Minibinder variants against a bacterial polyhydroxyalkanoic acid system protein

The target was a bacterial polyhydroxyalkanoic acid system protein. Its site was a mostly helical surface, joined by a strand and nearby loops, where hydrophobic side chains lay among many lysines.

Target sequence: MDLSVNYNKATSKSEAYELAKAQITPEYVDKFNVKADISYNEAAHSMEATGKGFTLSLKFEDDRCDVSLKLSMLLKPLKKKILGTIEKKLEKNV

Starting minibinder, 85 residues: SEEAQAAEDKRLVGQIDELLDVIAAKIDEIVRRMESEGASPEDISRFKSSAIRAIFGALMSLAAGRATPKETLERLQAFLAELRQ

A model of the two together, with the target as the first chain:
């Protein structure tokens, strides 16, 4: 687990999960082509996005979202900045 | 060669890292200017969200292997140019 983001809008893990899931819009999908590599687990309130060089895992708990990010050796220098971008995006939306 | 390509990609990732610092500083400058000019919290939030979305998209495409380090650097350079206008 690399970071945790407390909820600002959501009052439950189910609500936070749905708020985060709703961020996958046609506009967002078109720009990033990320949706095809995203796995959703409704029962566990978790999501996993997988690319060639990364695994991003979100686990929604009662009061926070826990984030894990695995990166390839090439991209490790960017880990802090990528996590920072994820954190800011989650803070805006959950 | 494989070694040459790996060295070039590593160099470009380093340039991406440095460029992200420059972009962050420019975003902060723009936000401070918006605040001093009396921009609404909603307008500032909208700008921040748009900037975050642009950076996130570039980095996720790189991480997913859908963009090369070179393409990513060029995309972020174009974004910085937009911010400077």
């Amino acid at each position: 687990m690399d970071l945790s983001v407390n909820y600002n809008k959501a009052t439950s893990k189910s609500e936070a999960y749905e708020l985060a899931k709703a961020q996958i819009t046609p506009e967002y999908v078109d720009k990033f082509n990320v949706k095809a590599d995203i796995s959703y687990n409704e029962a566990a309130h978790s999501m996993e996005a997988t690319g060639k060089g990364f695994t991003l895992s979100l686990k929604f708990e009662d009061d926070r979202c826990d984030v894990s990010l695995k990166l390839s050796m090439l991209l490790k220098p960017l880990k802090k900045k990528i996590l920072g971008t994820i954190e800011k995006k989650l803070e805006k939306n959950v | 060669s494989e070694e040459a390509q790996a060295a070039e990609d590593k160099r470009l990732v380093g340039q991406i890292d440095e460029l992200l610092d420059v972009i962050a500083a420019k975003i902060d400058e723009i936000v401070r200017r918006m605040e001093s000019e009396g921009a609404s919290p909603e307008d500032i939030s909208r700008f921040k969200s748009s900037a975050i979305r642009a950076i996130f998209g570039a980095l996720m495409s790189l991480a997913a292997g859908r963009a090369t380090p070179k393409e990513t650097l060029e995309r972020l350079q174009a974004f910085l140019a937009e911010l400077r206008q």

All structures were modelled, and every effect on binding came from calculation rather than experiment.

At the start, helix 1 of the binder covered target Leu74, Pro77 and Leu78, while its Asp17 and Asp21 formed salt bridges with target Lys81. Helix 2 laid hydrophobic side chains against target Phe54, Leu75, Ile82, Thr85 and Ile86. Each mutant of the binder was made from, and compared with, the best design so far, called the template.

Mutant 1. R53W was predicted to be neutral for binding. Binder Arg53, in helix 2, had no stable partner, whereas the tryptophan rested against target Tyr28, Phe32 and Lys89. This added packing brought no evident benefit, and the starting design remained the template.

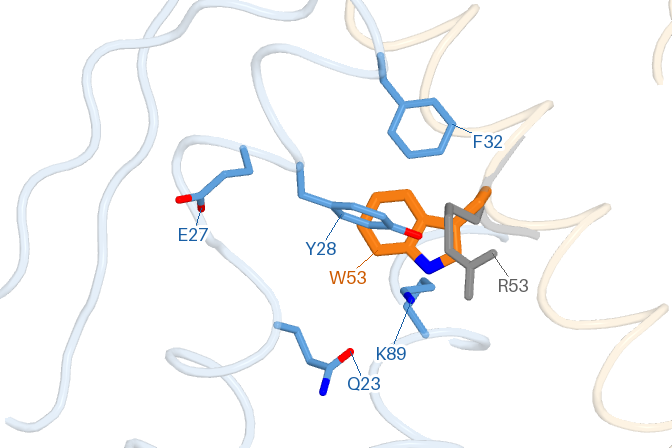
R53W, with the old side chain in gray, the new one in orange, and target residues including Tyr28, Phe32 and Lys89 in blue. Each close-up shows one of several predicted models, with close polar atoms joined by dashes; some don't hold up in repeat predictions, and the text doesn't count them.

Mutant 2. The binder bearing L59Y was expected to stick to the target far worse than the template. Leu59, in binder helix 2, had packed against target Ile82, and the mutant could not be placed reliably on the target. A larger ring with a polar tip probably fitted this aliphatic spot poorly. Leucine was kept.

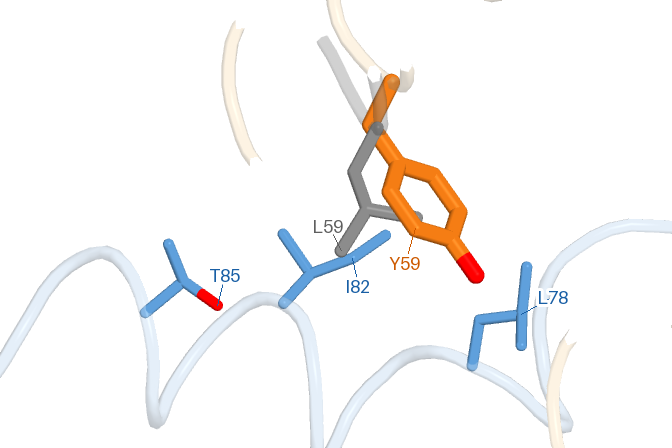
L59Y laid onto the template's pose, with target Leu78, Ile82 and Thr85.

Mutant 3. Set against the template, the M60G and L62D double mutant was modelled to bind far more weakly. In binder helix 2, Met60 had covered target Phe54 and Leu62 had met target Leu75. No dependable complex emerged. Glycine removes a side chain and destabilizes helices, while aspartate brings charge to a nonpolar contact, so either could have been responsible. Both were dropped.

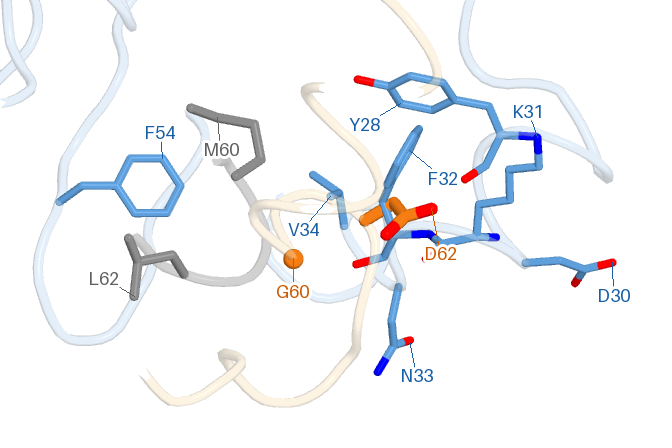
M60G and L62D superimposed on the template's pose, with target residues including Phe32, Val34 and Phe54.

Mutant 4. For D17E, the computed change in binding was a large decrease. Asp17, in binder helix 1, had touched target Leu78 and paired with target Lys81. Glutamate kept the charge and added only a methylene group, yet the binding mode became uncertain. The contacts did not explain so large an effect, and aspartate stayed.

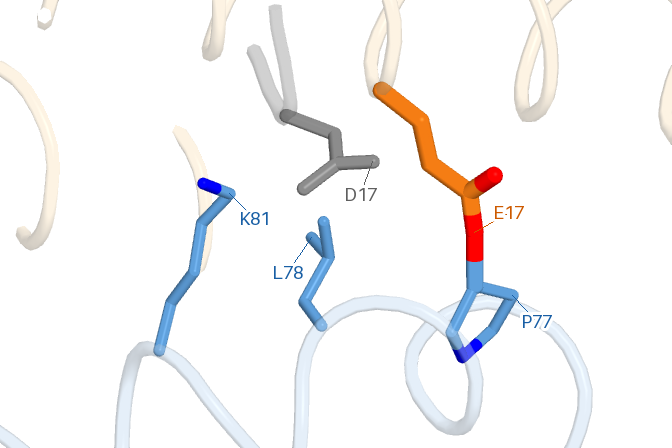
D17E beside target Pro77, Leu78 and Lys81.

Mutant 5. The predicted effect of D17W with L59Q was strongly unfavorable. One mutation removed a charged partner of target Lys81, and the other put a polar amide where leucine had met target Ile82. With no trustworthy model of the complex, the loss could not be divided between them. The template was unchanged.

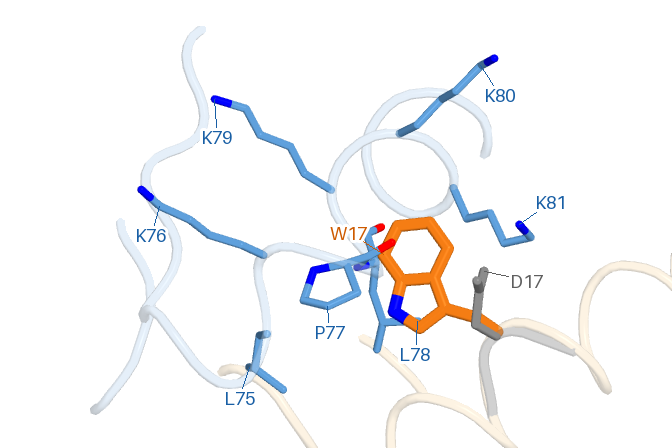
D17W overlaid on the template's pose, with target residues including Pro77, Leu78 and Lys81.

Mutant 6. With A64S, the binder was predicted to hold the target better than the template did. Ala64, at the end of binder helix 2, had made a backbone hydrogen bond with target Lys52. Serine instead packed against the target loop at Val34 and Lys35 and hydrogen-bonded to the Lys35 backbone. Binder Ser61 and Arg66 also gained hydrogen bonds to target Asn33, and binder Ser49 reached target Lys92. A small polar side chain seemed well suited to the loop's exposed backbone. This mutant became the template.

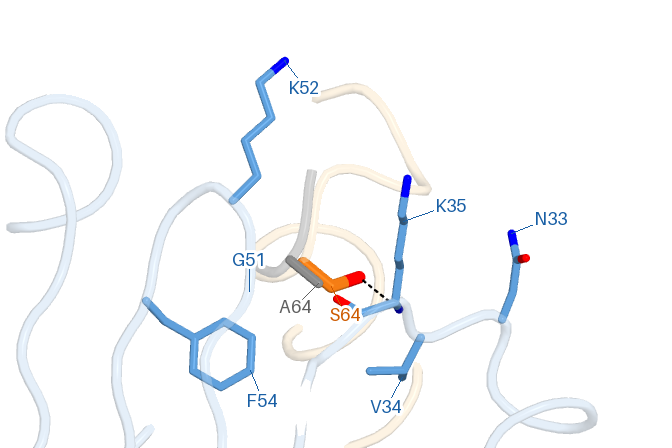
A64S among target residues including Asn33, Val34, Lys35 and Lys52.

Mutant 7. Relative to the new template, the D17Y and M60V mutant had far weaker predicted binding. Binder Asp17 had paired with target Lys81, and binder Met60 had spanned target Val34 and Phe54. The mutant found no convincing placement. Valine, short and less comfortable in a helix, may have failed to reach that patch, but its effect was not separated from that of the tyrosine. Neither was retained.

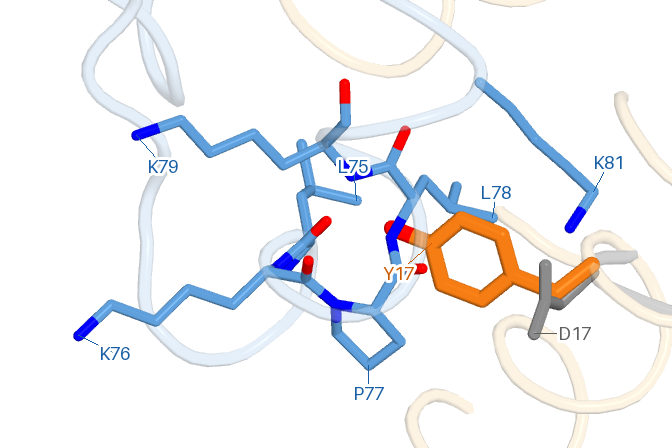
D17Y laid onto the template's pose, near target Pro77, Leu78 and Lys81.

Mutant 8. K10W with M60W gave a steep fall in computed binding. Lys10, in binder helix 1, had only grazed target Leu74, whereas binder Met60 had lain against target Val34 and Phe54. The bound arrangement was again unresolved, and the pair was discarded. Glycine, valine and tryptophan at position 60 had now all accompanied large losses, suggesting a preference for flexible methionine, although none was tested alone.

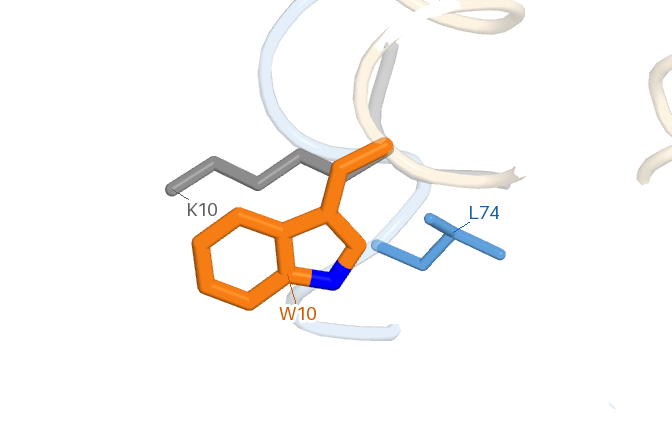
K10W superimposed on the template's pose, with target Leu74.

Mutant 9. R53D was predicted to be strongly favorable for binding. In this template, binder Arg53 touched target Phe32 but held its positive charge close to target Lys31. Aspartate kept the Phe32 contact and formed salt bridges with target Lys31 and Lys89, while binder Phe56 also came to rest on Phe32. Since uncharged tryptophan had made little difference on the earlier template, the gain probably owed more to the new attraction than to removing arginine. R53D was carried forward with A64S.

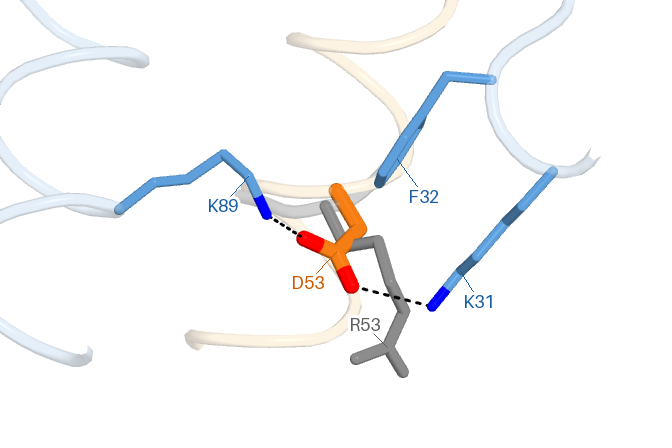
R53D with target Lys31, Phe32 and Lys89.

Mutant 10. The binder carrying D21E was modelled to stick far less well than the template. In helix 1, glutamate preserved the salt bridge to target Lys81 and added packing against it, and helix 2 gained some packing too. However, binder Asp53 lost its salt bridge with target Lys31. The longer side chain may have shifted the binder enough to disturb that distant pairing. Asp21 was retained.

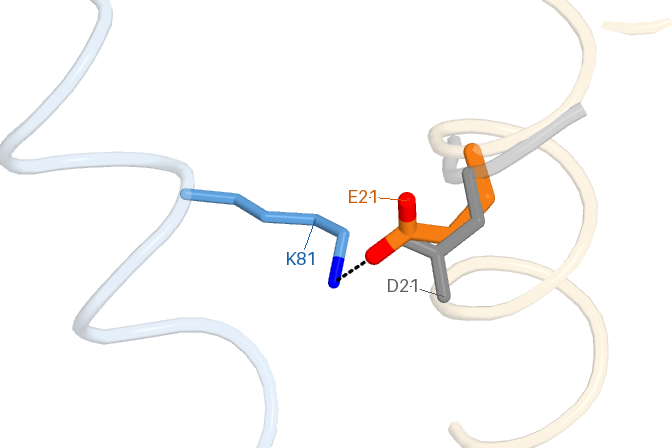
D21E next to target Lys81.

Mutant 11. Compared with the template, the F56N mutant was expected to bind more weakly. Phe56, in binder helix 2, had packed against target Phe32, Thr85 and Lys89. Asparagine hydrogen-bonded to target Tyr28 and Thr85 but kept only the Thr85 packing, and the bridge from binder Asp53 to target Lys31 disappeared. The polar contacts apparently did not make up for the ring, so the template stood.

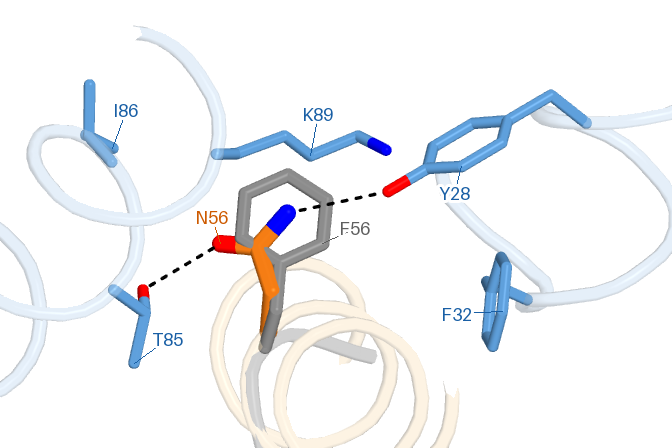
F56N among target Tyr28, Phe32, Thr85, Ile86 and Lys89.

Mutant 12. For D17N, there was essentially no change in predicted binding. Asparagine still lay against target Leu78 and replaced the salt bridge to target Lys81 with a hydrogen bond. A charge at binder position 17 therefore seemed dispensable, perhaps because binder Asp21 still paired with the same lysine. The mutation was not adopted.

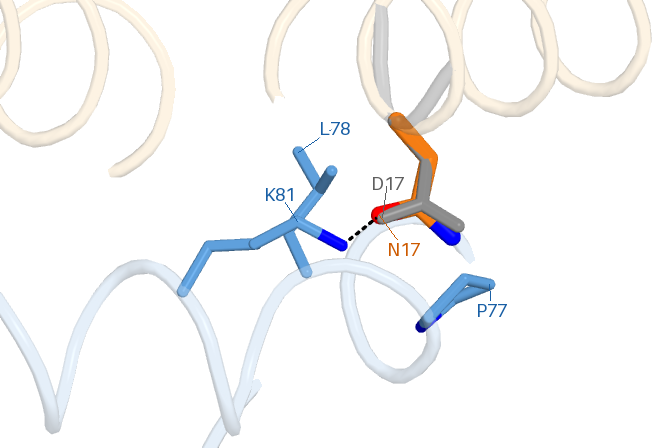
D17N with target Pro77, Leu78 and Lys81.

Mutant 13. The computed effect of F56Y on binding was highly unfavorable. Tyrosine hydrogen-bonded to target Thr85 and leaned on target Lys81, abandoning phenylalanine's contacts with target Phe32 and Lys89. Binder Asp53, Ile55 and Ala63 also lost interactions with target Lys31, Thr85 and Gly53, respectively. Accommodating the hydroxyl probably displaced the ring and unsettled helix 2. Phenylalanine stayed.

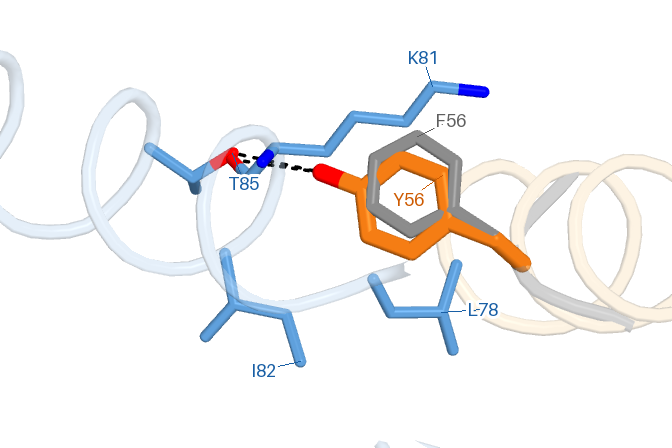
F56Y, with the template laid onto the mutant's pose, near target Leu78, Lys81, Ile82 and Thr85.

Mutant 14. The binder bearing I52N and R66M was predicted to stick better than the template. In helix 2, Ile52 had touched only target Lys88. Asparagine kept that contact, packed against target Thr85 and hydrogen-bonded to its backbone. In the loop after that helix, Met66 gave up arginine's hydrogen bond to target Asn33 but extended its packing from target Asn33 and Lys35 to Val34. Both the new hydrogen bond and the removal of positive charge near Lys35 were plausible contributors, and neither was isolated. The pair entered the template.

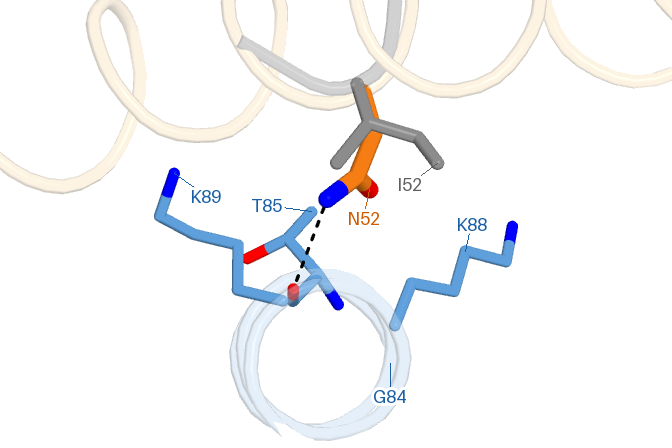
I52N beside target Gly84, Thr85, Lys88 and Lys89.

Mutant 15. The D17W mutant and the template were modelled to bind about equally. Tryptophan lost the salt bridge but lay against target Leu78 and Lys81, possibly compensating through contact with the lysine's hydrocarbon stem. This pointed to L59Q as the likelier cause of the loss in mutant 5, though the templates differed. Asp17 was kept.

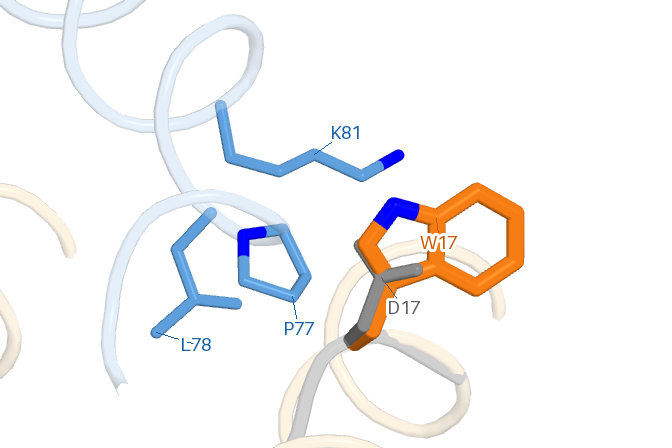
D17W alongside target Pro77, Leu78 and Lys81.

Mutant 16. L62P produced no appreciable change in computed binding. Binder Leu62 had packed against target Leu75, which proline scarcely reached. Elsewhere, the binder gained hydrogen bonds to target Tyr28 and Asn33 and lost some packing against target Lys81 and Lys89. Proline usually disrupts helices, but may have been tolerated this close to the end of helix 2. It was not carried forward.

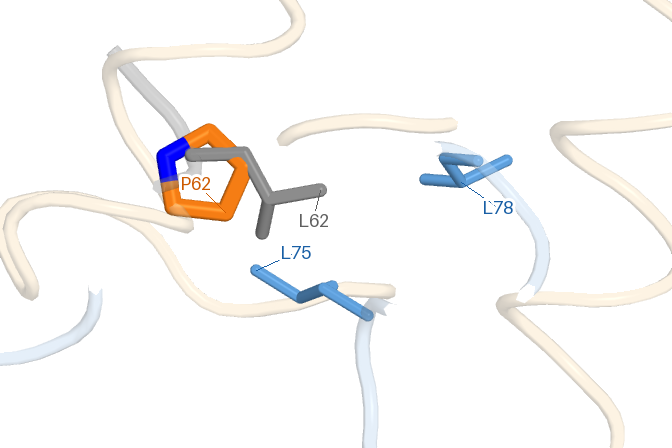
L62P with target Leu75 and Leu78.

Mutant 17. N52E with S64D was predicted to be unfavorable for binding. Binder Glu52 gained a salt bridge with target Lys92 but lost the hydrogen bond and packing with target Thr85. Binder Asp64 still bonded to the backbone of target Lys35, while exchanging target Val34 for Phe54. Binder Ile55, Phe56 and Ser61 each lost contact as well, with target Thr85, Ile86 and Asn33, respectively. The added charges apparently did not repay these losses, although neither mutation could be singled out. Both were dropped.

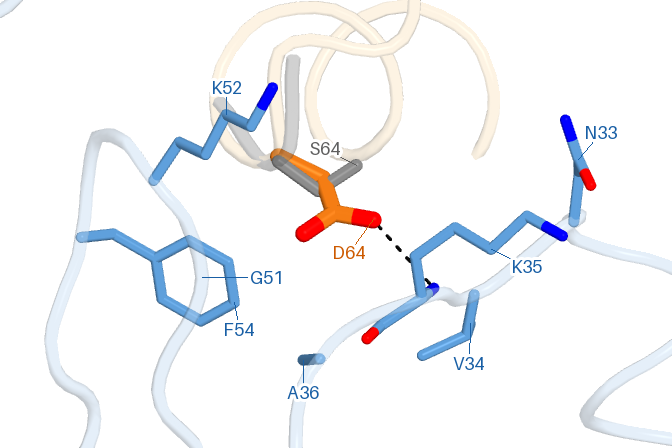
S64D among target residues including Asn33, Val34, Lys35 and Phe54.

The best design overall was mutant 14, which carried I52N, R53D, A64S and R66M. It was predicted to bind far better than the starting design, and its interface was modelled with confidence.

Final sequence: SEEAQAAEDKRLVGQIDELLDVIAAKIDEIVRRMESEGASPEDISRFKSSANDAIFGALMSLASGMATPKETLERLQAFLAELRQ

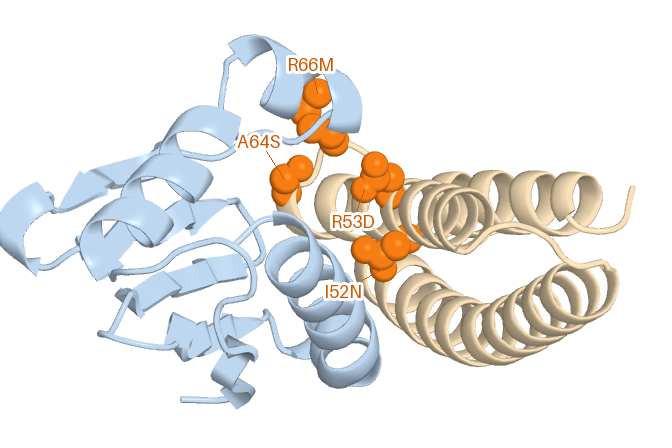
The whole final complex, with the target in pale blue, the binder in pale orange, and the side chains changed by I52N, R53D, A64S and R66M as orange spheres.

Overall, the predictions favored a hydrophobic center on binder helix 2, with Phe56 against target Phe32, Thr85 and Ile86, Leu59 against target Ile82, and probably Met60 against target Phe54. Around it they favored short acidic side chains: binder Asp53 between target Lys31 and Lys89, and binder Asp21 at target Lys81. Serine at binder position 64 suited the target loop, and binder Asn52 and Met66 were favored as a pair. Binder Val13 and Ile16 covered target Leu78 but were never varied. Position 17 accepted asparagine or tryptophan, and position 62 accepted proline, without gain.

The predictions argued against asparagine or tyrosine at binder position 56, tyrosine at 59, and lengthening aspartate to glutamate at 17 or 21. They also disfavored acids at 52 and 64 together. Even on this lysine-rich surface, added negative charge appeared to help only where it found partners while preserving the neighboring packing.